# Single substitutions in a nanobody designed against a Vagococcus elongatus esterase

Target, an SGNH hydrolase-type esterase domain-containing protein from Vagococcus elongatus (possibly one domain of it): MLVSKKGWNNLTKIILFGDSITAGWNEEGITDALTSKVAAIFPEDHIINAGIPGDTTSDGLKRLEAHVLRYQPDIVTLFFGANDVAIDRLISLNKYLANMVDIIEKIGPEKVILFSAPYTKQAIRKFDRPLSRCRKFSDGLAELAEEKGLPFVNVLDEMINSERADEWLQEDGLHFSDYGYQRLGELFTQKIMEKKRELNND

Starting binder, a 118-residue nanobody (VHH): QVKLEESGGGLVQAGGSLRLSCAASGSTSGIDPMGWFRQAPGKEREFVADIFLLNGDTYYADSVKGRFTIYRDNYKNTVYLQMNSLKPEDTAVYYCNALIRGSSDEYWGQGTQVTVSS

The two are predicted to dock like this:
């Protein structure tokens, strides 16, 4: 028997919780575009993708028990916002933040990593997902994360500060390109690695 | 469209064992996980066990840990619940449940009665 002791390289149960971007949506439908990036860095861990196309934080809250809590995860990435900012979904910033607080509290704050709403390609999406709402929701979540001392990735800022924000996106201006998933995977794995170190140093 | 068909329920004395089966048919390619819930008379439906078909991970309610085992057929979309050391408190209608990866869609069987006599 090989000496692969769990005590040093503990198996971690990781749930990627979010919408179509988490689900790896492209022209072929649901794919492993995000999950594969995470699994490549953590091949011994249990990665569960709980992304559902079209979901808002309200939808996430409704399915939280069935898709997340039931499995007693160690780490949950919480990546909603791309649909909450959509004007026709009628979700205020206060509602988005209240939903996030409820989700965080039910999961356990020590388990979560927060990801902001992303940038959307404004040439296409300014009427349904204007940058002003993307910014408002991302800033609001950043403030919540700071107040609660939670790990946070500002996806909007990462996209804008790259000065190649449109390249992260497919032609529809919303779903992520192959380039976008490479970058998103790097953000996910960096934060998951930091969280795993935090859990293991106890 | 997914159809779930349970079997294996019945009457058993306390301390006994039963095995439930759930066969999924129809558009089954996206199912993950499959599992079991139960509902005793006058009570809310409660989670019993799940198995993730892709990686084999299993999850159990605290009330059944160590007594119940969920497992799958390697070549079929069929999931089994082995119930050992049964107690009168386990008396319920047992429902098979399936979730669809990437969807809020959820499917339920019609249920199978398990009765544990003292």
């Amino acid at each position: 028997m090989l000496v692969s002791k769990k005590g040093w390289n503990n198996l971690t149960k990781i749930i990627l919780f979010g919408d179509s971007i988490t689900a790896g949506w492209n022209e072929e439908g649901i794919t492993d575009a995000l999950t594969s990036k995470v699994a490549a860095i953590f091949p011994e861990d249990h990665i569960i993708n709980a992304g559902i196309p079209g979901d808002t934080t309200s939808d996430g809250l409704k399915r939280l028990e069935a898709h997340v809590l039931r499995y007693q995860p160690d780490i949950v990435t919480l990546f909603f916002g791309a649909n909450d900012v959509a004007i026709d979904r009628l979700i205020s910033l206060n509602k988005y933040l209240a939903n996030m607080v409820d989700i965080i509290e039910k999961i356990g704050p020590e388990k979560v990593i927060l990801f902001s709403a992303p940038y959307t390609k404004q040439a296409i999406r300014k009427f349904d997902r204007p940058l002003s709402r993307c910014r408002k929701f991302s800033d609001g979540l950043a403030e919540l994360a700071e107040e609660k001392g939670l790990p946070f990735v500002n996806v909007l800022d990462e996209m804008i500060n790259s000065e190649r924000a449109d390249e992260w996106l497919q032609e529809d201006g919303l779903h992520f390109s192959d380039y976008g998933y490479q970058r998103l995977g790097e953000l996910f794995t960096q934060k998951i690695m930091e969280k795993k170190r935090e859990l293991n140093n106890d | 469209q997914v159809k779930l068909e349970e079997s294996g329920g019945g009457l058993v004395q306390a301390g006994g064992s039963l095995r439930l089966s759930c066969a999924a048919s129809g558009s089954t390619s996206g199912i993950d996980p499959m599992g079991w819930f139960r509902q005793a008379p006058g009570k809310e439906r409660e989670f019993v066990a799940d198995i993730f078909l892709l990686n084999g991970d299993t999850y159990y309610a605290d009330s059944v840990k160590g007594r119940f085992t969920i497992y799958r057929d390697n070549y079929k979309n069929t999931v089994y619940l082995q119930m050992n050391s049964l107690k009168p408190e386990d008396t319920a209608v047992y429902y098979c449940n399936a979730l669809i990866r990437g969807s809020s869609d959820e499917y339920w069987g019609q249920g199978t009665q398990v009765t544990v006599s003292s």

Residues are numbered sequentially along each chain, not by an antibody scheme. All structures and binding effects described here were computed, and none was measured.

The site on the target comprised helical residues Arg63, Ala66, His67, Arg70 and Tyr71, strand residues Lys13, His46, Ile47, Ile48 and Gly51, and loop residues Ile30, Ile52, Pro53 and Gln72. In the starting model, the binder's framework residues Phe37 and Phe47 packed against target Arg70. From the binder's CDR2, Asp50 formed a salt bridge with Arg70 and both hydrogen-bonded to and packed on Tyr71. Phe52 lay against target Ile48 and Tyr71, Asp57 touched and hydrogen-bonded to His46, and Tyr59 rested on Lys13 and Tyr71.

Each mutant carried one binder substitution and was compared with the running best, initially the starting design.

## 1. Gly102 to Ser

Changing Gly102 to Ser in CDR3 decreased predicted affinity. The glycine had grazed target Ile30, Gly51, Ile52 and Pro53, whereas the mutant could not be placed on the target with confidence. Glycine fits tight spaces and permits unusual backbone angles, and even a small side chain may have compromised either property.

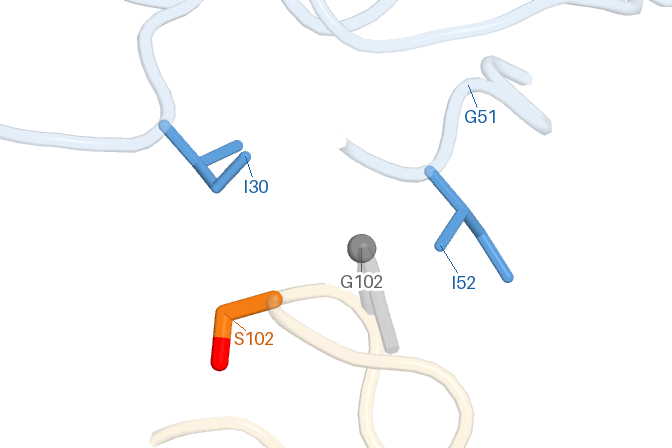
Gly102 to Ser overlaid on the earlier pose near target Ile30, Gly51 and Ile52, with the old residue gray, the new one orange and target residues blue. Here and below, any dashes link polar atoms that lie close in one sampled model; the text follows the consensus of the predictions, so the two can differ.

## 2. Asn55 to Thr

Predicted affinity was essentially unchanged when Asn55 in CDR2 became Thr. Asparagine had only brushed target His46, and threonine made no consistent contact, suggesting that this peripheral position contributed little with either polar residue. Asn55 was retained.

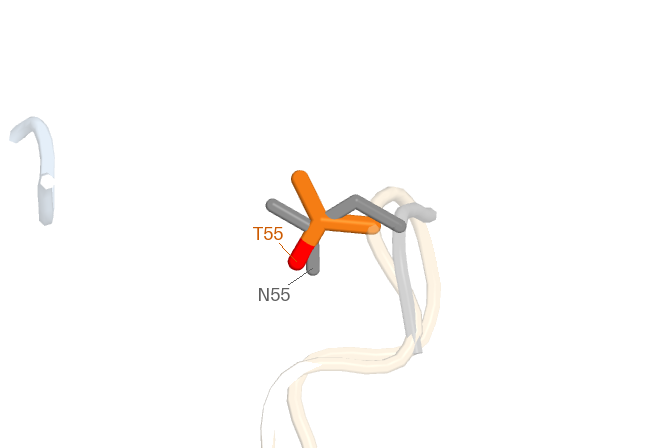
Asn55 to Thr, with the old binder overlaid on the new pose and no target residue near enough to draw.

## 3. Gly102 to Glu

Substituting Glu for Gly102 was predicted to weaken binding. The light contacts with target Ile30, Gly51, Ile52 and Pro53 gave way to an uncertain pose. That patch offers no positive charge to a carboxylate, although the similar result with neutral serine pointed to the loss of glycine itself as a likely cause.

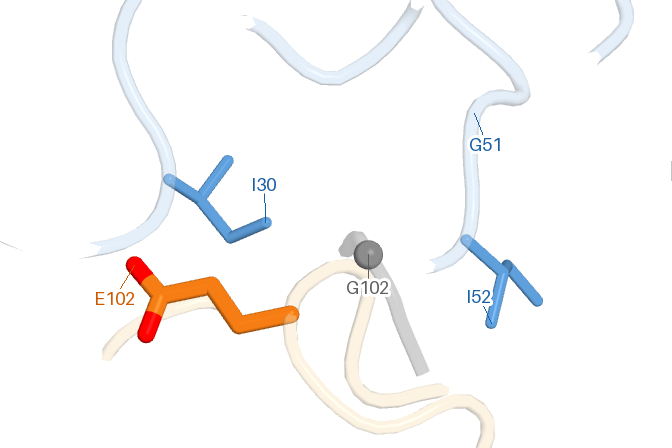
Gly102 to Glu overlaid on the earlier pose, beside target Ile30, Gly51 and Ile52.

## 4. Leu99 to Ser

Replacing Leu99 with Ser in CDR3 greatly increased predicted affinity. Leucine had made marginal contact with target Ala66, His67 and Arg70, and serine made no lasting contact at all, so no new interaction explained the gain. A branched hydrophobic group may have been poorly suited to this largely polar stretch of helix. The mutant became the running best.

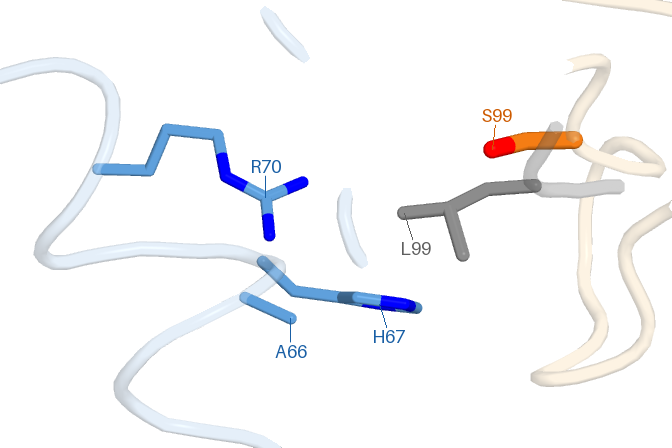
Leu99 to Ser, shown with target Ala66, His67 and Arg70.

## 5. Thr58 to Ala

With Thr58 in CDR2 changed to Ala, predicted affinity decreased. Threonine had no persistent contact with the target, and alanine only skimmed His46. Elsewhere, binder Phe52 lost its packing on target Tyr71. Thr58 may therefore have acted indirectly, with its β-branched side chain helping to hold CDR2 in shape.

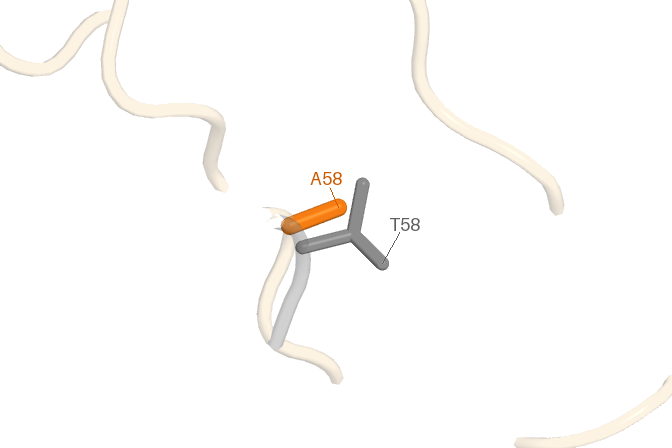
Thr58 to Ala, with no target residue within drawing range.

## 6. Asp57 to Ser

The substitution of Asp57 to Ser in CDR2 was predicted to weaken binding sharply. Aspartate had packed on target His46, which the shorter serine scarcely reached, and binder Phe37 also lost its contact with target Arg70. A carboxylate is a good partner for a histidine ring, and removing it may have loosened the interface well beyond this position.

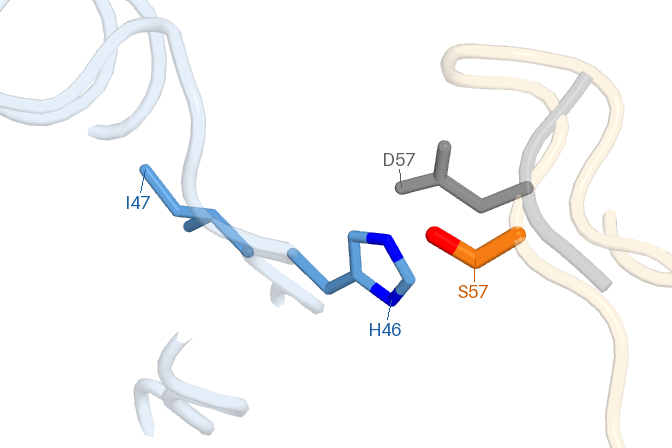
Asp57 to Ser, shown with target His46 and Ile47.

## 7. Ser104 to Met

Predicted affinity increased when Ser104 in CDR3 was replaced by Met. Serine had lain at the fringe of target Ile52, Arg63 and His67, whereas methionine packed against Arg63 and His67. Its long, flexible, nonpolar side chain probably suited the arginine's aliphatic stem and the face of the histidine ring. This mutant, carrying Ser99 and Met104, became the running best.

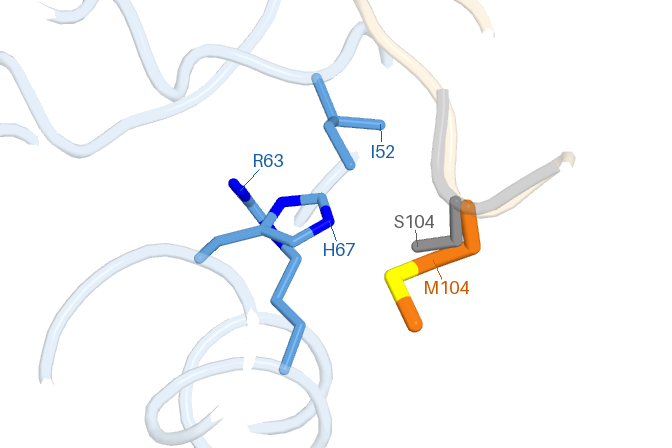
Ser104 to Met, shown with target Ile52, Arg63 and His67.

## 8. Asp57 to Asn

Changing Asp57 to Asn caused a large decrease in predicted affinity. Where aspartate had rested against target His46, the mutant yielded no reliable binding pose. Asparagine is nearly the same size but neutral, so this result and the serine mutant together suggested a need for the carboxylate's charge or hydrogen-bonding pattern.

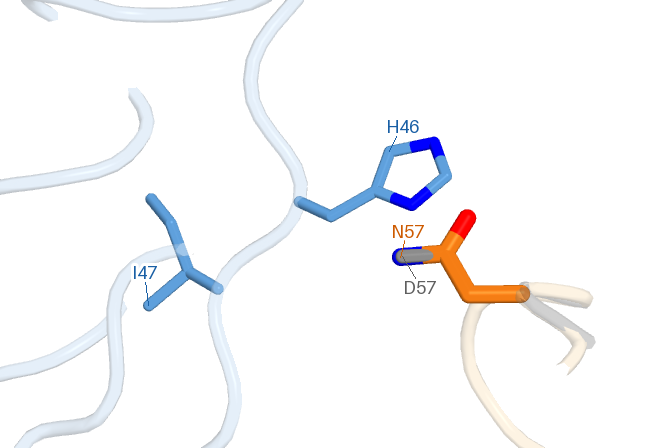
Asp57 to Asn overlaid on the earlier pose, beside target His46 and Ile47.

## 9. Phe52 to Tyr

Tyr in place of Phe52 in CDR2 was predicted to weaken binding substantially. Phenylalanine had packed on target Ile48 and Tyr71, but the mutant's position on the target was uncertain. The added hydroxyl may have crowded this hydrophobic contact or been buried without a hydrogen-bond partner.

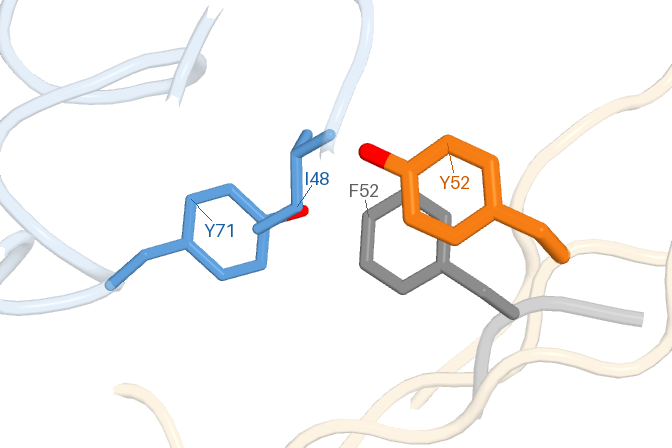
Phe52 to Tyr, shown with target Ile48 and Tyr71.

## 10. Met104 to Asp

Exchanging Met104 for Asp decreased predicted affinity. Methionine's packing on target Arg63 and His67 was reduced to glancing contacts with those residues and Ile52, much as with the original serine. No salt bridge to Arg63 appeared, which suggested that reach and nonpolar surface mattered more here than complementary charge.

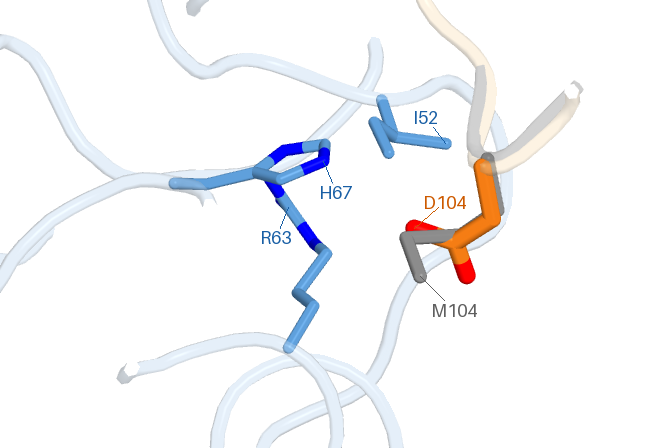
Met104 to Asp, shown with target Ile52, Arg63 and His67.

## 11. Phe52 to Val

When Phe52 was changed to Val, predicted affinity decreased steeply. No dependable pose replaced the one in which the ring met target Ile48 and Tyr71. Valine is hydrophobic but much shorter, and was probably unable to span the two residues.

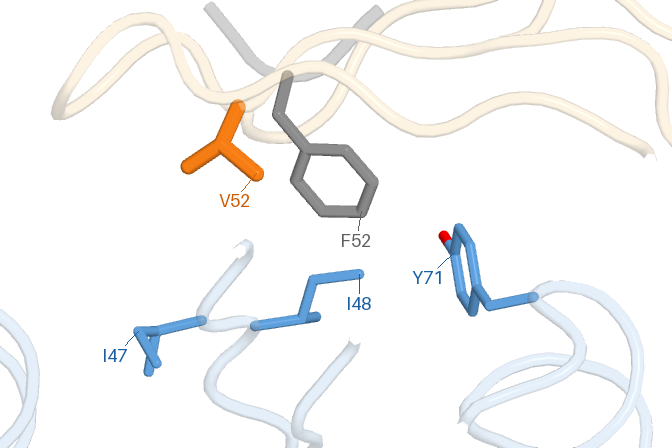
Phe52 to Val, shown with target Ile47, Ile48 and Tyr71.

## 12. Phe52 to Leu

The Phe52 to Leu mutant was predicted to bind far more weakly than the running best. It could not be confidently positioned, although leucine comes closer to phenylalanine in size than valine does. Taken together, the Tyr, Val and Leu mutants implied that target Ile48 and Tyr71 favored a flat aromatic ring without a polar tip.

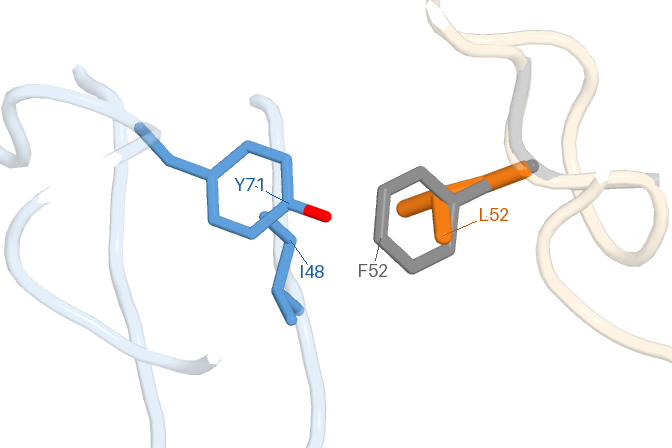
Phe52 to Leu overlaid on the earlier pose, beside target Ile48 and Tyr71.

## 13. Gly102 to Asp

Introducing Asp in place of Gly102 greatly decreased predicted affinity. Glycine had again lain lightly against target Ile30, Gly51, Ile52 and Pro53, and the mutant's pose was unresolved. Ser, Glu and Asp all fit the inference that this position needed glycine's small size or flexibility, and a charge held close to a nonpolar patch may have added to the cost.

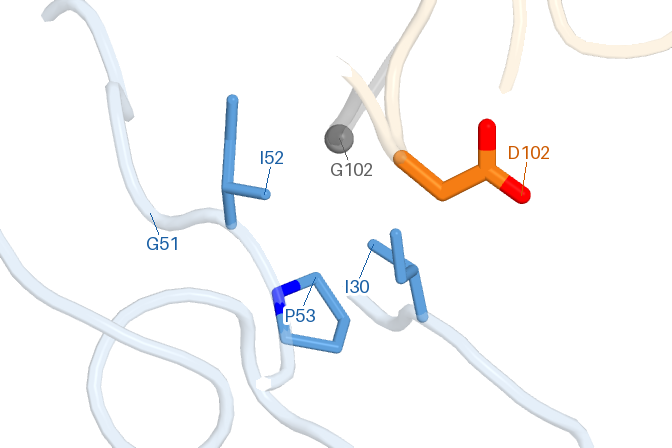
Gly102 to Asp, shown with target Ile30, Gly51, Ile52 and Pro53.

## 14. Ser99 to Arg

Replacing Ser99 with Arg was predicted to strengthen binding. Serine had no stable contact with the target, whereas arginine packed on His67 and hydrogen-bonded to Tyr71. These gains apparently outweighed the proximity of a like charge on target Arg70 and the loss of binder Met104's packing on His67. Unlike the original leucine, arginine could offer a polar tip to this polar surface. The mutant, carrying Arg99 and Met104, became the running best.

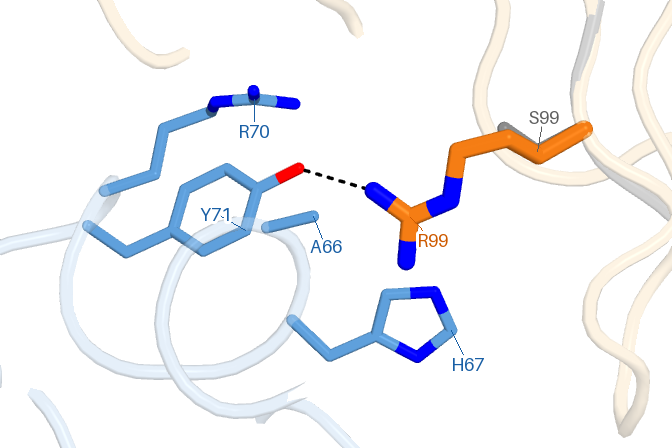
Ser99 to Arg, shown with target Ala66, His67, Arg70 and Tyr71.

## 15. Tyr59 to Leu

Predicted affinity decreased greatly when Tyr59 in CDR2 became Leu. Tyrosine had packed on target Lys13, Ile48 and Tyr71, and leucine kept these contacts while adding His46. Binder Phe47 and Arg99 also gained packing on Tyr71, binder Thr58 formed a backbone hydrogen bond to His46, and Arg99 no longer lay close to target Arg70. These seemingly favorable changes did not explain the outcome, although a broad aromatic ring may have fitted the surface better than leucine did. Tyr59 was retained.

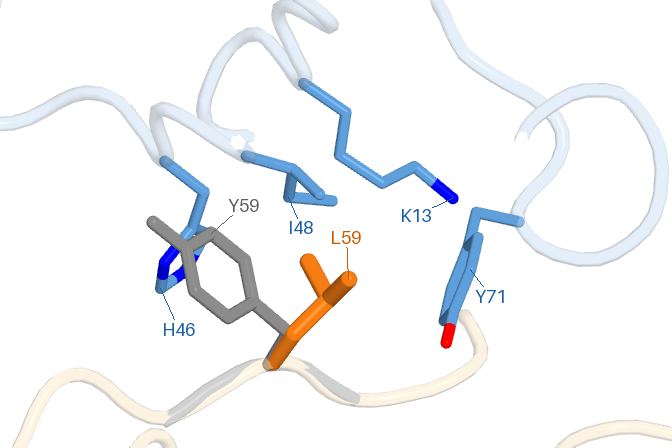
Tyr59 to Leu, with the old binder overlaid on the new pose, beside target Lys13, His46, Ile48 and Tyr71.

## Final design

The best design overall was mutant 14, which differed from the start by Leu99 to Arg (by way of Ser) and Ser104 to Met. Its predicted affinity was much higher than that of the starting design, and its interface was modelled with confidence.

Final sequence: QVKLEESGGGLVQAGGSLRLSCAASGSTSGIDPMGWFRQAPGKEREFVADIFLLNGDTYYADSVKGRFTIYRDNYKNTVYLQMNSLKPEDTAVYYCNARIRGSMDEYWGQGTQVTVSS

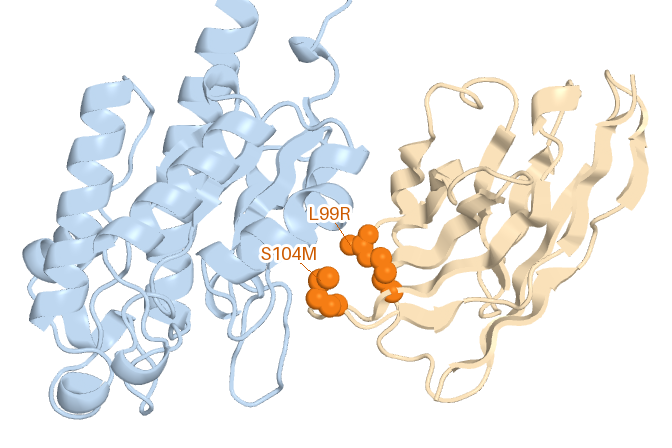
The whole final complex, with the target pale blue, the binder pale orange and the side chains that differ from the start as orange spheres.

## What the predictions favored

The final interface centered on target Tyr71, which was contacted by binder Asp50, Phe52, Tyr59 and Arg99. In CDR2, the predictions favored phenylalanine at 52 against Ile48 and Tyr71, tyrosine at 59 against the same pair and Lys13, and aspartate at 57 against His46. Threonine was preferred to alanine at 58, while 55 accepted Asn or Thr. Binder Phe37 and Phe47 on target Arg70, Asp50 on Tyr71 and Arg101 on Ile30 also formed part of the interface but were never varied.

The predicted gains came from CDR3. Position 99 favored a polar residue over leucine, especially an arginine able to reach target His67 and Tyr71. Position 104 favored a long, nonpolar methionine, which finally packed on target Ile52 and Arg63, and position 102 was best left as glycine.

The predictions argued against polar or acidic side chains at 102, short polar ones at 104, and neutral replacements for Asp57. Aliphatic residues at 52 or 59 were also disfavored, as was a single added hydroxyl on the ring of Phe52.